The binder, a nanobody, covered a largely helical surface of a PadR family transcriptional regulator from a Candidatus Woesearchaeota archaeon, where hydrophobic side chains lay among lysines and arginines. None of these designs was made or assayed, and all structures and outcomes were computed.

Target sequence: MNPVFDYINKMREDCNMKGFLEFQVLSMIGKRDMCGSEIRVEIGKRKGCIPSPGTVYPVLKDLNEKGLIKETKTSGKEKKYSITQKGRKELLRNKRIFLTMFKEIVS

Starting binder: QVQLQESGGGLVQAGGSLRLSCKASGITDDILFITWYRQAPGKERELVALIIALGGTQTVDSVKGRFTISRDNVQNTVYLEMNNLKPEDTAVYYCNAFVFEEFQFYWGQGTQVTVSS

This is the structural model for those sequences.
């Protein structure tokens, strides 16, 4: 068994892997304001599948309830989200945790 | 962002060797790992080899001992050396980078490897 290959294959193949998806969504919003449909399209470009609304919108709701992102006013047809300062701190914390876990897996 | 360009594919006789290259350009410091995938006709892409920014490498069991992945940091290029090639290794080979800052994958365009018996 190769746990690194298993983990990488899961990251690539599981379009609805919620723990990893939460990291992707928070990171993307940290780079620019985005709505759920933009997030789904962008992830789809990388994985060849588009995460469902039933997966992405609960992630956005959870991040919003945690105060990591906030709704912004927009002239568009869908709400956009901005990352908060709490969200930026959490993103940095999550990146450090991910790297620590990744080092354990590959060691 | 990151762009990847594969090269080095071609037609080779069974038992032969090829070296594939994956040249990365753009902001390459954010790449956590690079993988080689392959896709045979009618099949899904499969992971073949991995190189991690910290230097670790791994290959899938079916190519262990025959394929070696390596990196030249000066050239920002990752290599896949393929020895003792078999007809079942025939596929389009893609390199893929995972960019940690974005938590996203980037793909190259692919390079064809054809192994004739």
């Amino acid at each position: 068994m190769n746990p690194v290959f298993d983990y990488i294959n899961k990251m690539r193949e599981d379009c609805n892997m919620k723990g990893f998806l939460e990291f992707q969504v928070l990171s993307m919003i940290g780079k620019r304001d985005m709505c759920g449909s933009e997030i789904r399209v962008e992830i789809g470009k990388r994985k060849g599948c588009i995460p469902s609304p039933g997966t992405v919108y609960p992630v956005l709701k959870d991040l919003n309830e945690k105060g990591l992102i906030k709704e912004t006013k927009t002239s568009g047809k869908e709400k956009k989200y901005s990352i908060t300062q709490k969200g930026r701190k959490e993103l940095l914390r999550n990146k450090r945790i991910f790297l620590t876990m990744f080092k354990e897996i590959v060691s | 962002q990151v762009q990847l360009q594969e090269s080095g594919g071609g037609l080779v006789q069974a038992g032969g060797s090829l070296r594939l290259s994956c040249k990365a350009s753009g902001i390459t410091d954010d790449i956590l790992f690079i993988t080689w995938y392959r896709q045979a006709p009618g099949k899904e892409r499969e992971l073949v080899a991995l190189i991690i920014a910290l230097g670790g490498t791994q290959t899938v069991d079916s190519v262990k001992g025959r394929f070696t992945i390596s990196r030249d940091n000066v050239q920002n290029t990752v290599y896949l050396e393929m020895n003792n090639l078999k007809p079942e290794d025939t596929a389009v080979y893609y390199c893929n980078a995972f960019v940690f800052e974005e938590f996203q994958f980037y793909w190259g365009q692919g390079t064809q490897v054809t192994v004739s018996s």

Residues are numbered sequentially along each chain, not by an antibody scheme. At the start, the binder's CDR2 and nearby framework covered target Val4, Phe5, Ile8 and Arg12, while CDR1 lay against target Phe98, Leu99 and Phe102. CDR3 reached target Met11, Phe20, Phe23, Gln24, Arg46 and Lys95. Each mutant was built on and compared with the template, meaning the best design up to that point.

## Thr59 to Pro

The predicted verdict on Thr59 to Pro in the binder was weaker binding. This CDR2 threonine had only grazed target Phe5, yet the mutant could not be placed reliably on the target. Proline lacks a backbone NH and may have distorted the strand carrying binder Gln58 and Val60.

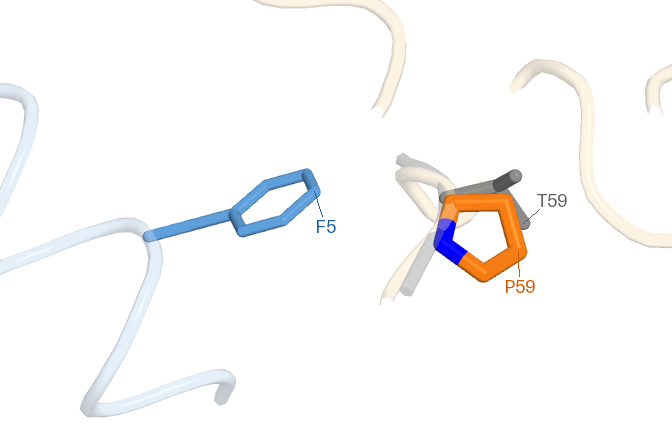
Thr59 to Pro near target Phe5, overlaid on the template's pose, with the old side chain gray, the new one orange and target residues blue. Each close-up shows one of several predicted models, with close polar atoms joined by dashes; the text goes by what most predictions agree on, which may be fewer bonds.

## Phe103 to Ile

With Phe103 to Ile applied, predicted binding was enhanced, and the mutant became the template. This CDR3 residue kept its packing against target Phe20, Phe23 and Gln24 and its backbone hydrogen bond to Gln24, while trading target Phe98 for Ser27 and Lys95. A compact aliphatic group probably fitted better than a ring, although binder Arg45 now approached the like charge of target Arg12.

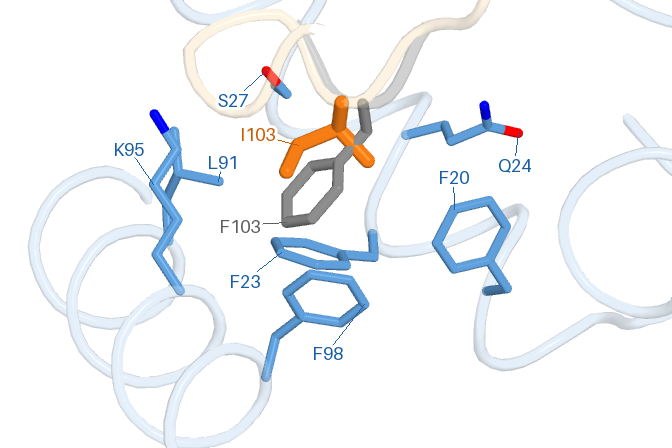
Phe103 to Ile among target Phe20, Phe23, Gln24, Ser27, Lys95 and Phe98.

## Phe100 to Trp

After Phe100 to Trp, the binder showed a large loss in computed affinity relative to the template. The CDR3 phenylalanine had rested on target Lys95, Phe98 and Leu99, and tryptophan lost the Phe98 contact. In these surroundings, the larger ring apparently could not settle against that aromatic partner.

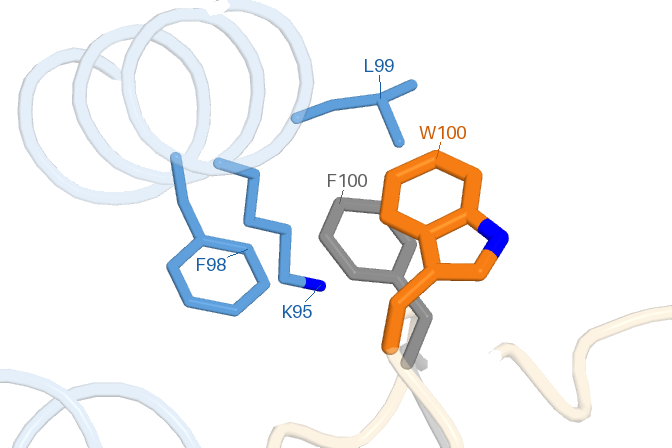
Phe100 to Trp beside target Lys95, Phe98 and Leu99.

## Leu54 to Asp

For Leu54 to Asp, the prediction was much weaker binding. The CDR2 leucine had just brushed target Lys103. Aspartate could in principle pair with that lysine, but this mutant had no dependable binding pose, and so slight an original contact did not explain the loss.

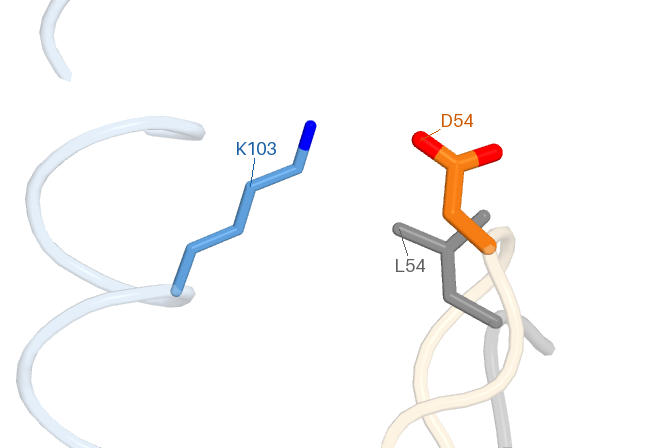
Leu54 to Asp near target Lys103.

## Tyr106 to Asp

With Tyr106 changed to Asp, modelled binding was sharply reduced. The CDR3 tyrosine had hydrogen-bonded to target Arg46 and lain against it, whereas aspartate made no lasting target contact. Despite its complementary charge, it was probably too short to replace the ring.

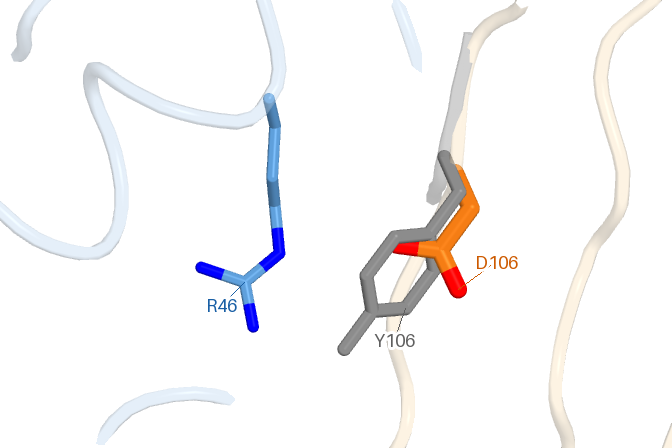
Tyr106 to Asp beside target Arg46.

## Leu32 to Ile

After Leu32 to Ile, predicted affinity fell below the template's. The CDR1 leucine had touched target Phe98, Leu99 and Phe102, but isoleucine reached only Phe102. Branching closer to the backbone seemed to cost reach across this hydrophobic patch.

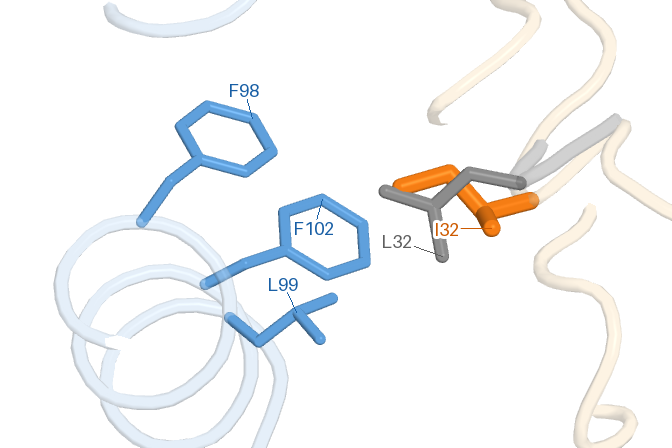
Leu32 to Ile with target Phe98, Leu99 and Phe102.

## Leu32 to Ile, Leu54 to Asp and Phe100 to Trp

The computed verdict on Leu32 to Ile, Leu54 to Asp and Phe100 to Trp together was improved binding, and this mutant became the template. Binder Ile32 retained only target Leu99, and Asp54 formed a salt bridge with target Lys103. Binder Trp100 left Leu99, kept target Lys95 and Phe98, and added Phe23 and Asn94.

Nearby, binder Asp30 replaced Glu101 as the salt-bridge partner of target Lys95, and the backbone hydrogen bond of binder Glu102 moved from target Ser27 to Arg46. Each change had been unfavorable alone, so the gain belonged to the combination, perhaps because the loops resettled together.

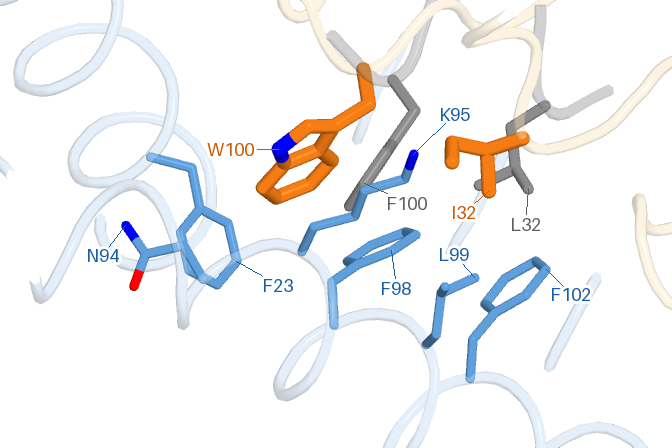
Phe100 to Trp and Leu32 to Ile among target Phe23, Asn94, Lys95, Phe98, Leu99 and Phe102.

## Ile103 to Tyr

With Ile103 to Tyr applied, binding was predicted to be greatly reduced. Tyrosine reached target Lys47 and hydrogen-bonded to the backbone of Met11, but gave up target Phe23 and the backbone hydrogen bond to Gln24. Binder Tyr37, Leu50 and Val60 also lost contacts, suggesting that the long polar ring shifted the whole binder.

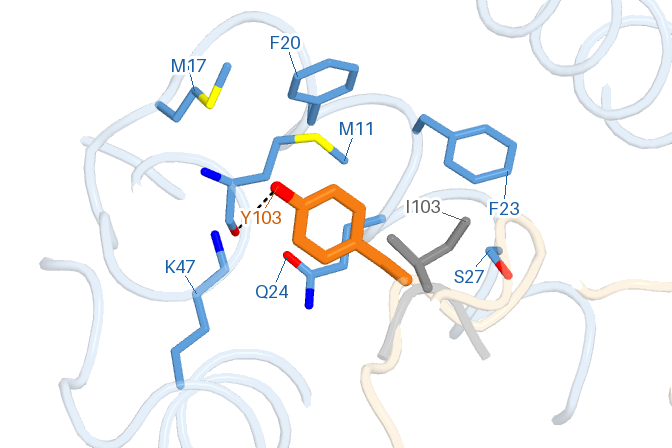
Ile103 to Tyr among target Met11, Phe20, Phe23, Gln24 and Lys47.

## Phe33 to Met

After Phe33 to Met, computed affinity dropped steeply. The CDR1 ring had bridged target Ile8, Met11 and Phe102, and no reliable pose emerged without it. Methionine is hydrophobic too, but its flexible chain probably could not replace a broad, rigid face.

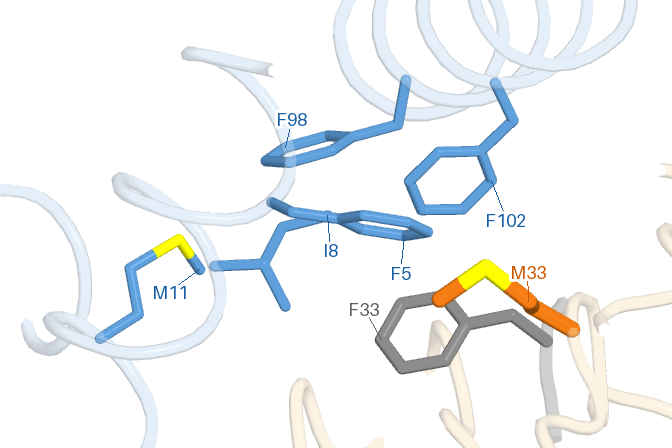
Phe33 to Met with target Phe5, Ile8, Met11, Phe98 and Phe102.

## Asp54 to Tyr

The prediction for Asp54 to Tyr was much poorer binding. Tyrosine lay against target Leu99 and Lys103 but forfeited the salt bridge to Lys103, and binder Asp30 lost its own to target Lys95. New salt bridges from binder Glu101 and Glu102 apparently did not compensate for disturbing the template's arrangement.

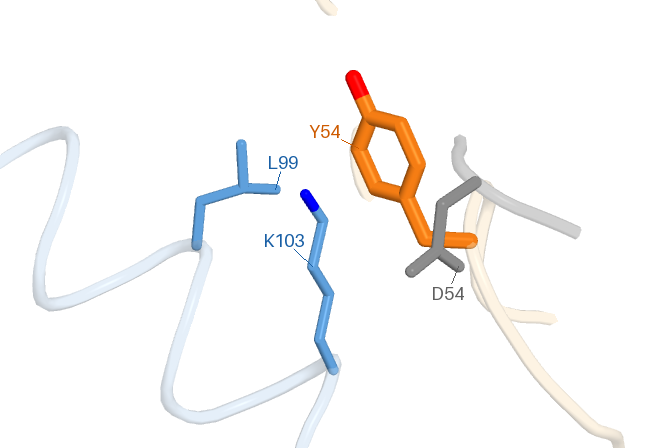
Asp54 to Tyr beside target Leu99 and Lys103.

## Phe98 to Arg

With the binder's Phe98 changed to Arg, expected binding was severely reduced, and the pose became uncertain. This CDR3 ring had nestled against Met11, Phe20 and the target's own Phe98. Arginine would probably have buried a charge among those nonpolar groups.

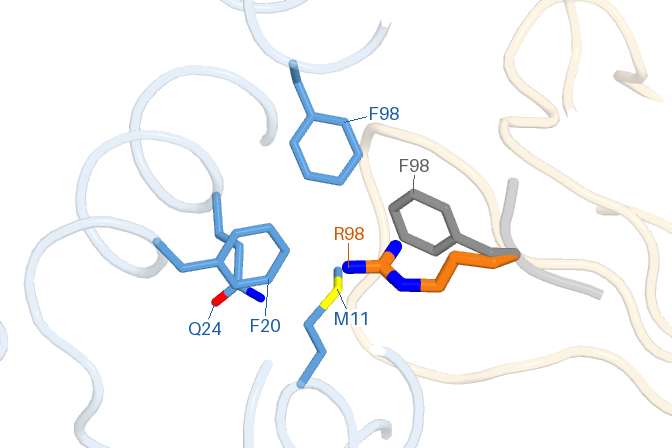
Binder Phe98 to Arg among target Met11, Phe20, Gln24 and Phe98.

## Ile32 to Val, Phe98 to Tyr and Phe105 to Trp

After Ile32 to Val, Phe98 to Tyr and Phe105 to Trp, the binder showed a large predicted loss in affinity and had no trustworthy pose. In the template, Ile32 had touched target Leu99, binder Phe98 had occupied its nonpolar site, and Phe105 had covered target Met11 and Arg12. Shorter reach, a buried hydroxyl or crowding could each have contributed, but their effects could not be separated.

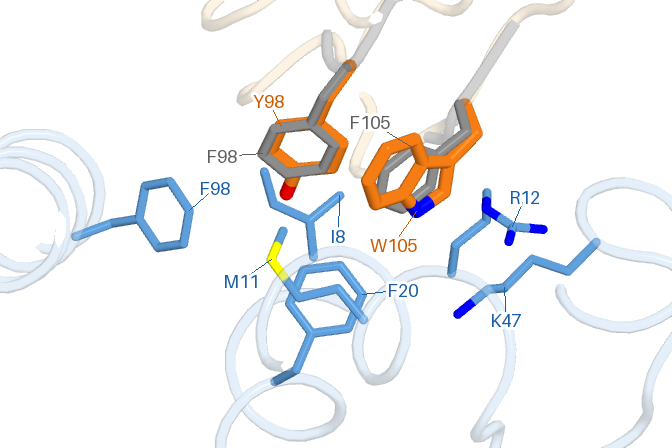
Phe105 to Trp and Phe98 to Tyr, overlaid on the template's pose, with target Met11, Arg12, Phe20 and Phe98.

## Phe33 to Trp, Ile52 to Val and Asn96 to Ile

The modelled verdict on Phe33 to Trp, Ile52 to Val and Asn96 to Ile was far weaker binding, with no well-defined pose. Binder Phe33 and Ile52 had both leaned on target Phe102, while Asn96 in CDR3 had scarcely met target Arg12. Resizing the pair may have spoiled their shared packing, though no single change could be blamed.

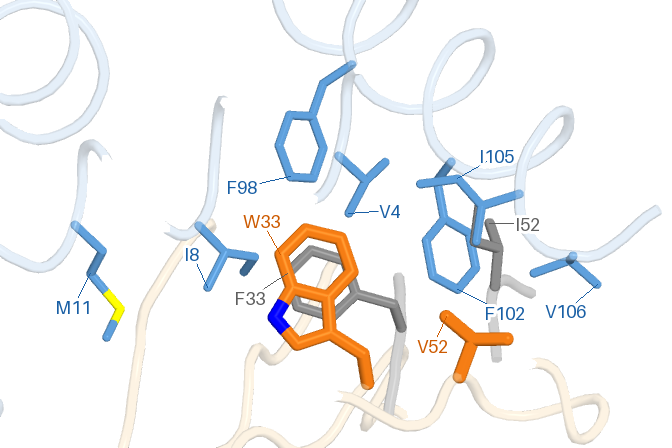
Phe33 to Trp and Ile52 to Val near target Ile8, Met11, Phe102 and Val106.

## Ile52 to Leu

With Ile52 to Leu in place, predicted binding was much reduced. Either side chain at this CDR2 position contacted target Phe102 and Val106, although binder Leu50 lost touch with target Val4 in the mutant. The contacts did not explain so large an effect.

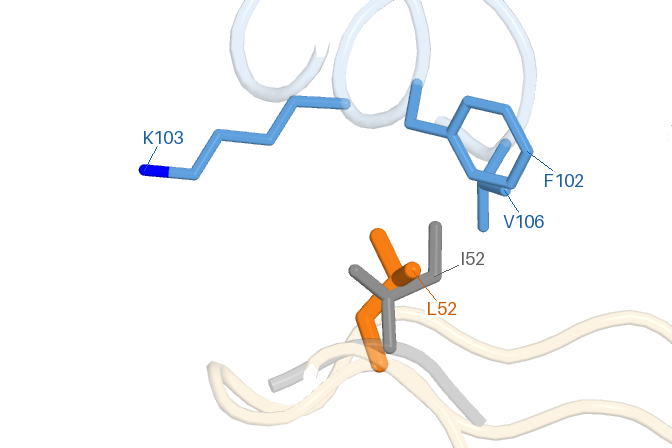
Ile52 to Leu beside target Phe102, Lys103 and Val106.

## Thr35 to Ala

After Thr35 to Ala, modelled affinity fell far below the template's, and the binder could not be positioned with confidence. This CDR1 threonine had made only glancing contact with target Ile8. Its role may have been to support neighboring binder side chains.

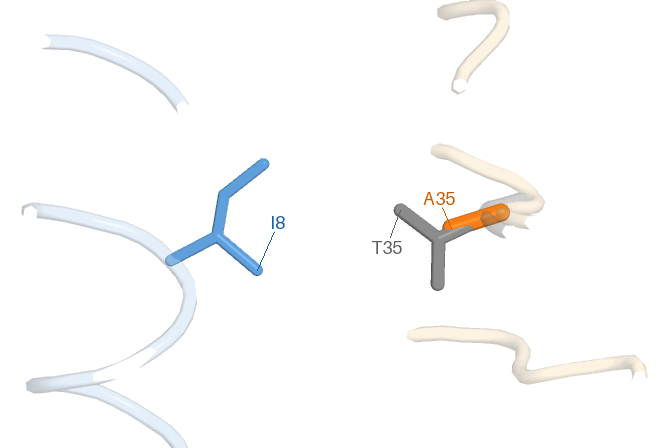
Thr35 to Ala, overlaid on the template's pose, near target Ile8.

## Asp30 to Glu

For Asp30 to Glu, the computed result was much worse binding. The CDR1 aspartate had formed a salt bridge with target Lys95, whereas glutamate found no stable partner on the target, and binder Phe33 slipped off target Met11. Since the charge was unchanged, side-chain length probably mattered.

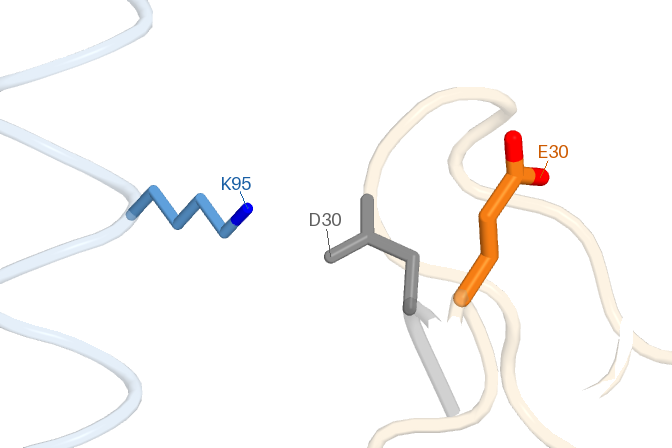
Asp30 to Glu near target Lys95.

## Glu102 to Asn

With Glu102 to Asn applied, predicted binding was enhanced, and the change was kept. Both residues hydrogen-bonded to target Arg46 through the CDR3 backbone, so the contacts offered no clear reason. The shorter, neutral side chain may have suited the loop's conformation.

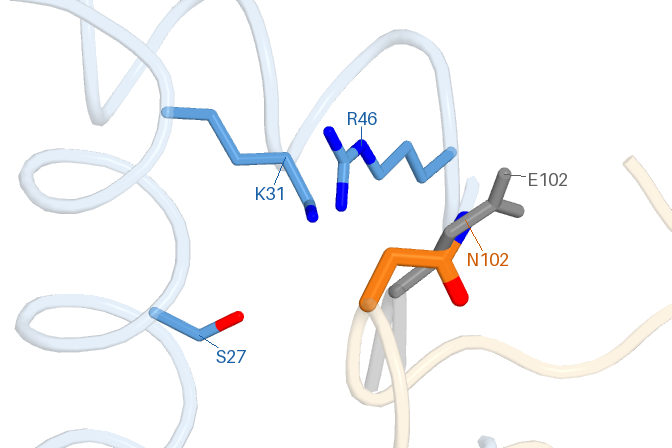
Glu102 to Asn with target Ser27, Lys31 and Arg46.

## What the target favored

The best design carried Leu32 to Ile, Leu54 to Asp, Phe100 to Trp, Glu102 to Asn and Phe103 to Ile, and was predicted to bind far better than the starting binder.

Final binder: QVQLQESGGGLVQAGGSLRLSCKASGITDDIIFITWYRQAPGKERELVALIIADGGTQTVDSVKGRFTISRDNVQNTVYLEMNNLKPEDTAVYYCNAFVWENIQFYWGQGTQVTVSS

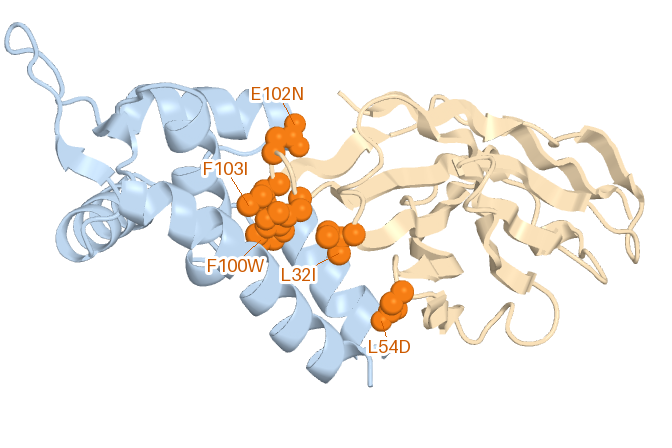
The final complex, with the target pale blue, the binder pale orange and side chains that differ from the start as orange spheres.

The predictions favored a closely fitted hydrophobic center. That meant phenylalanines at binder positions 33 and 98 around target Met11, Ile52 against target Phe102 and Val106, and compact Ile103 against target Phe20 and Phe23, with its backbone bonded to Gln24. Binder Leu47, Leu50 and Val60 covered target Phe5, while binder Tyr37, Phe105 and Trp107 surrounded target Arg12.

Around this center, they favored a short acid at binder position 30 for target Lys95, along with Thr35, Asn102 and Tyr106 in the binder. Its Ile32, Asp54 and Trp100 helped as a set, though not singly. The predictions argued against proline at binder position 59, a positive charge at 98 and an aromatic ring at 103, and against assuming that conservative changes such as Ile52 to Leu or Asp30 to Glu would be harmless.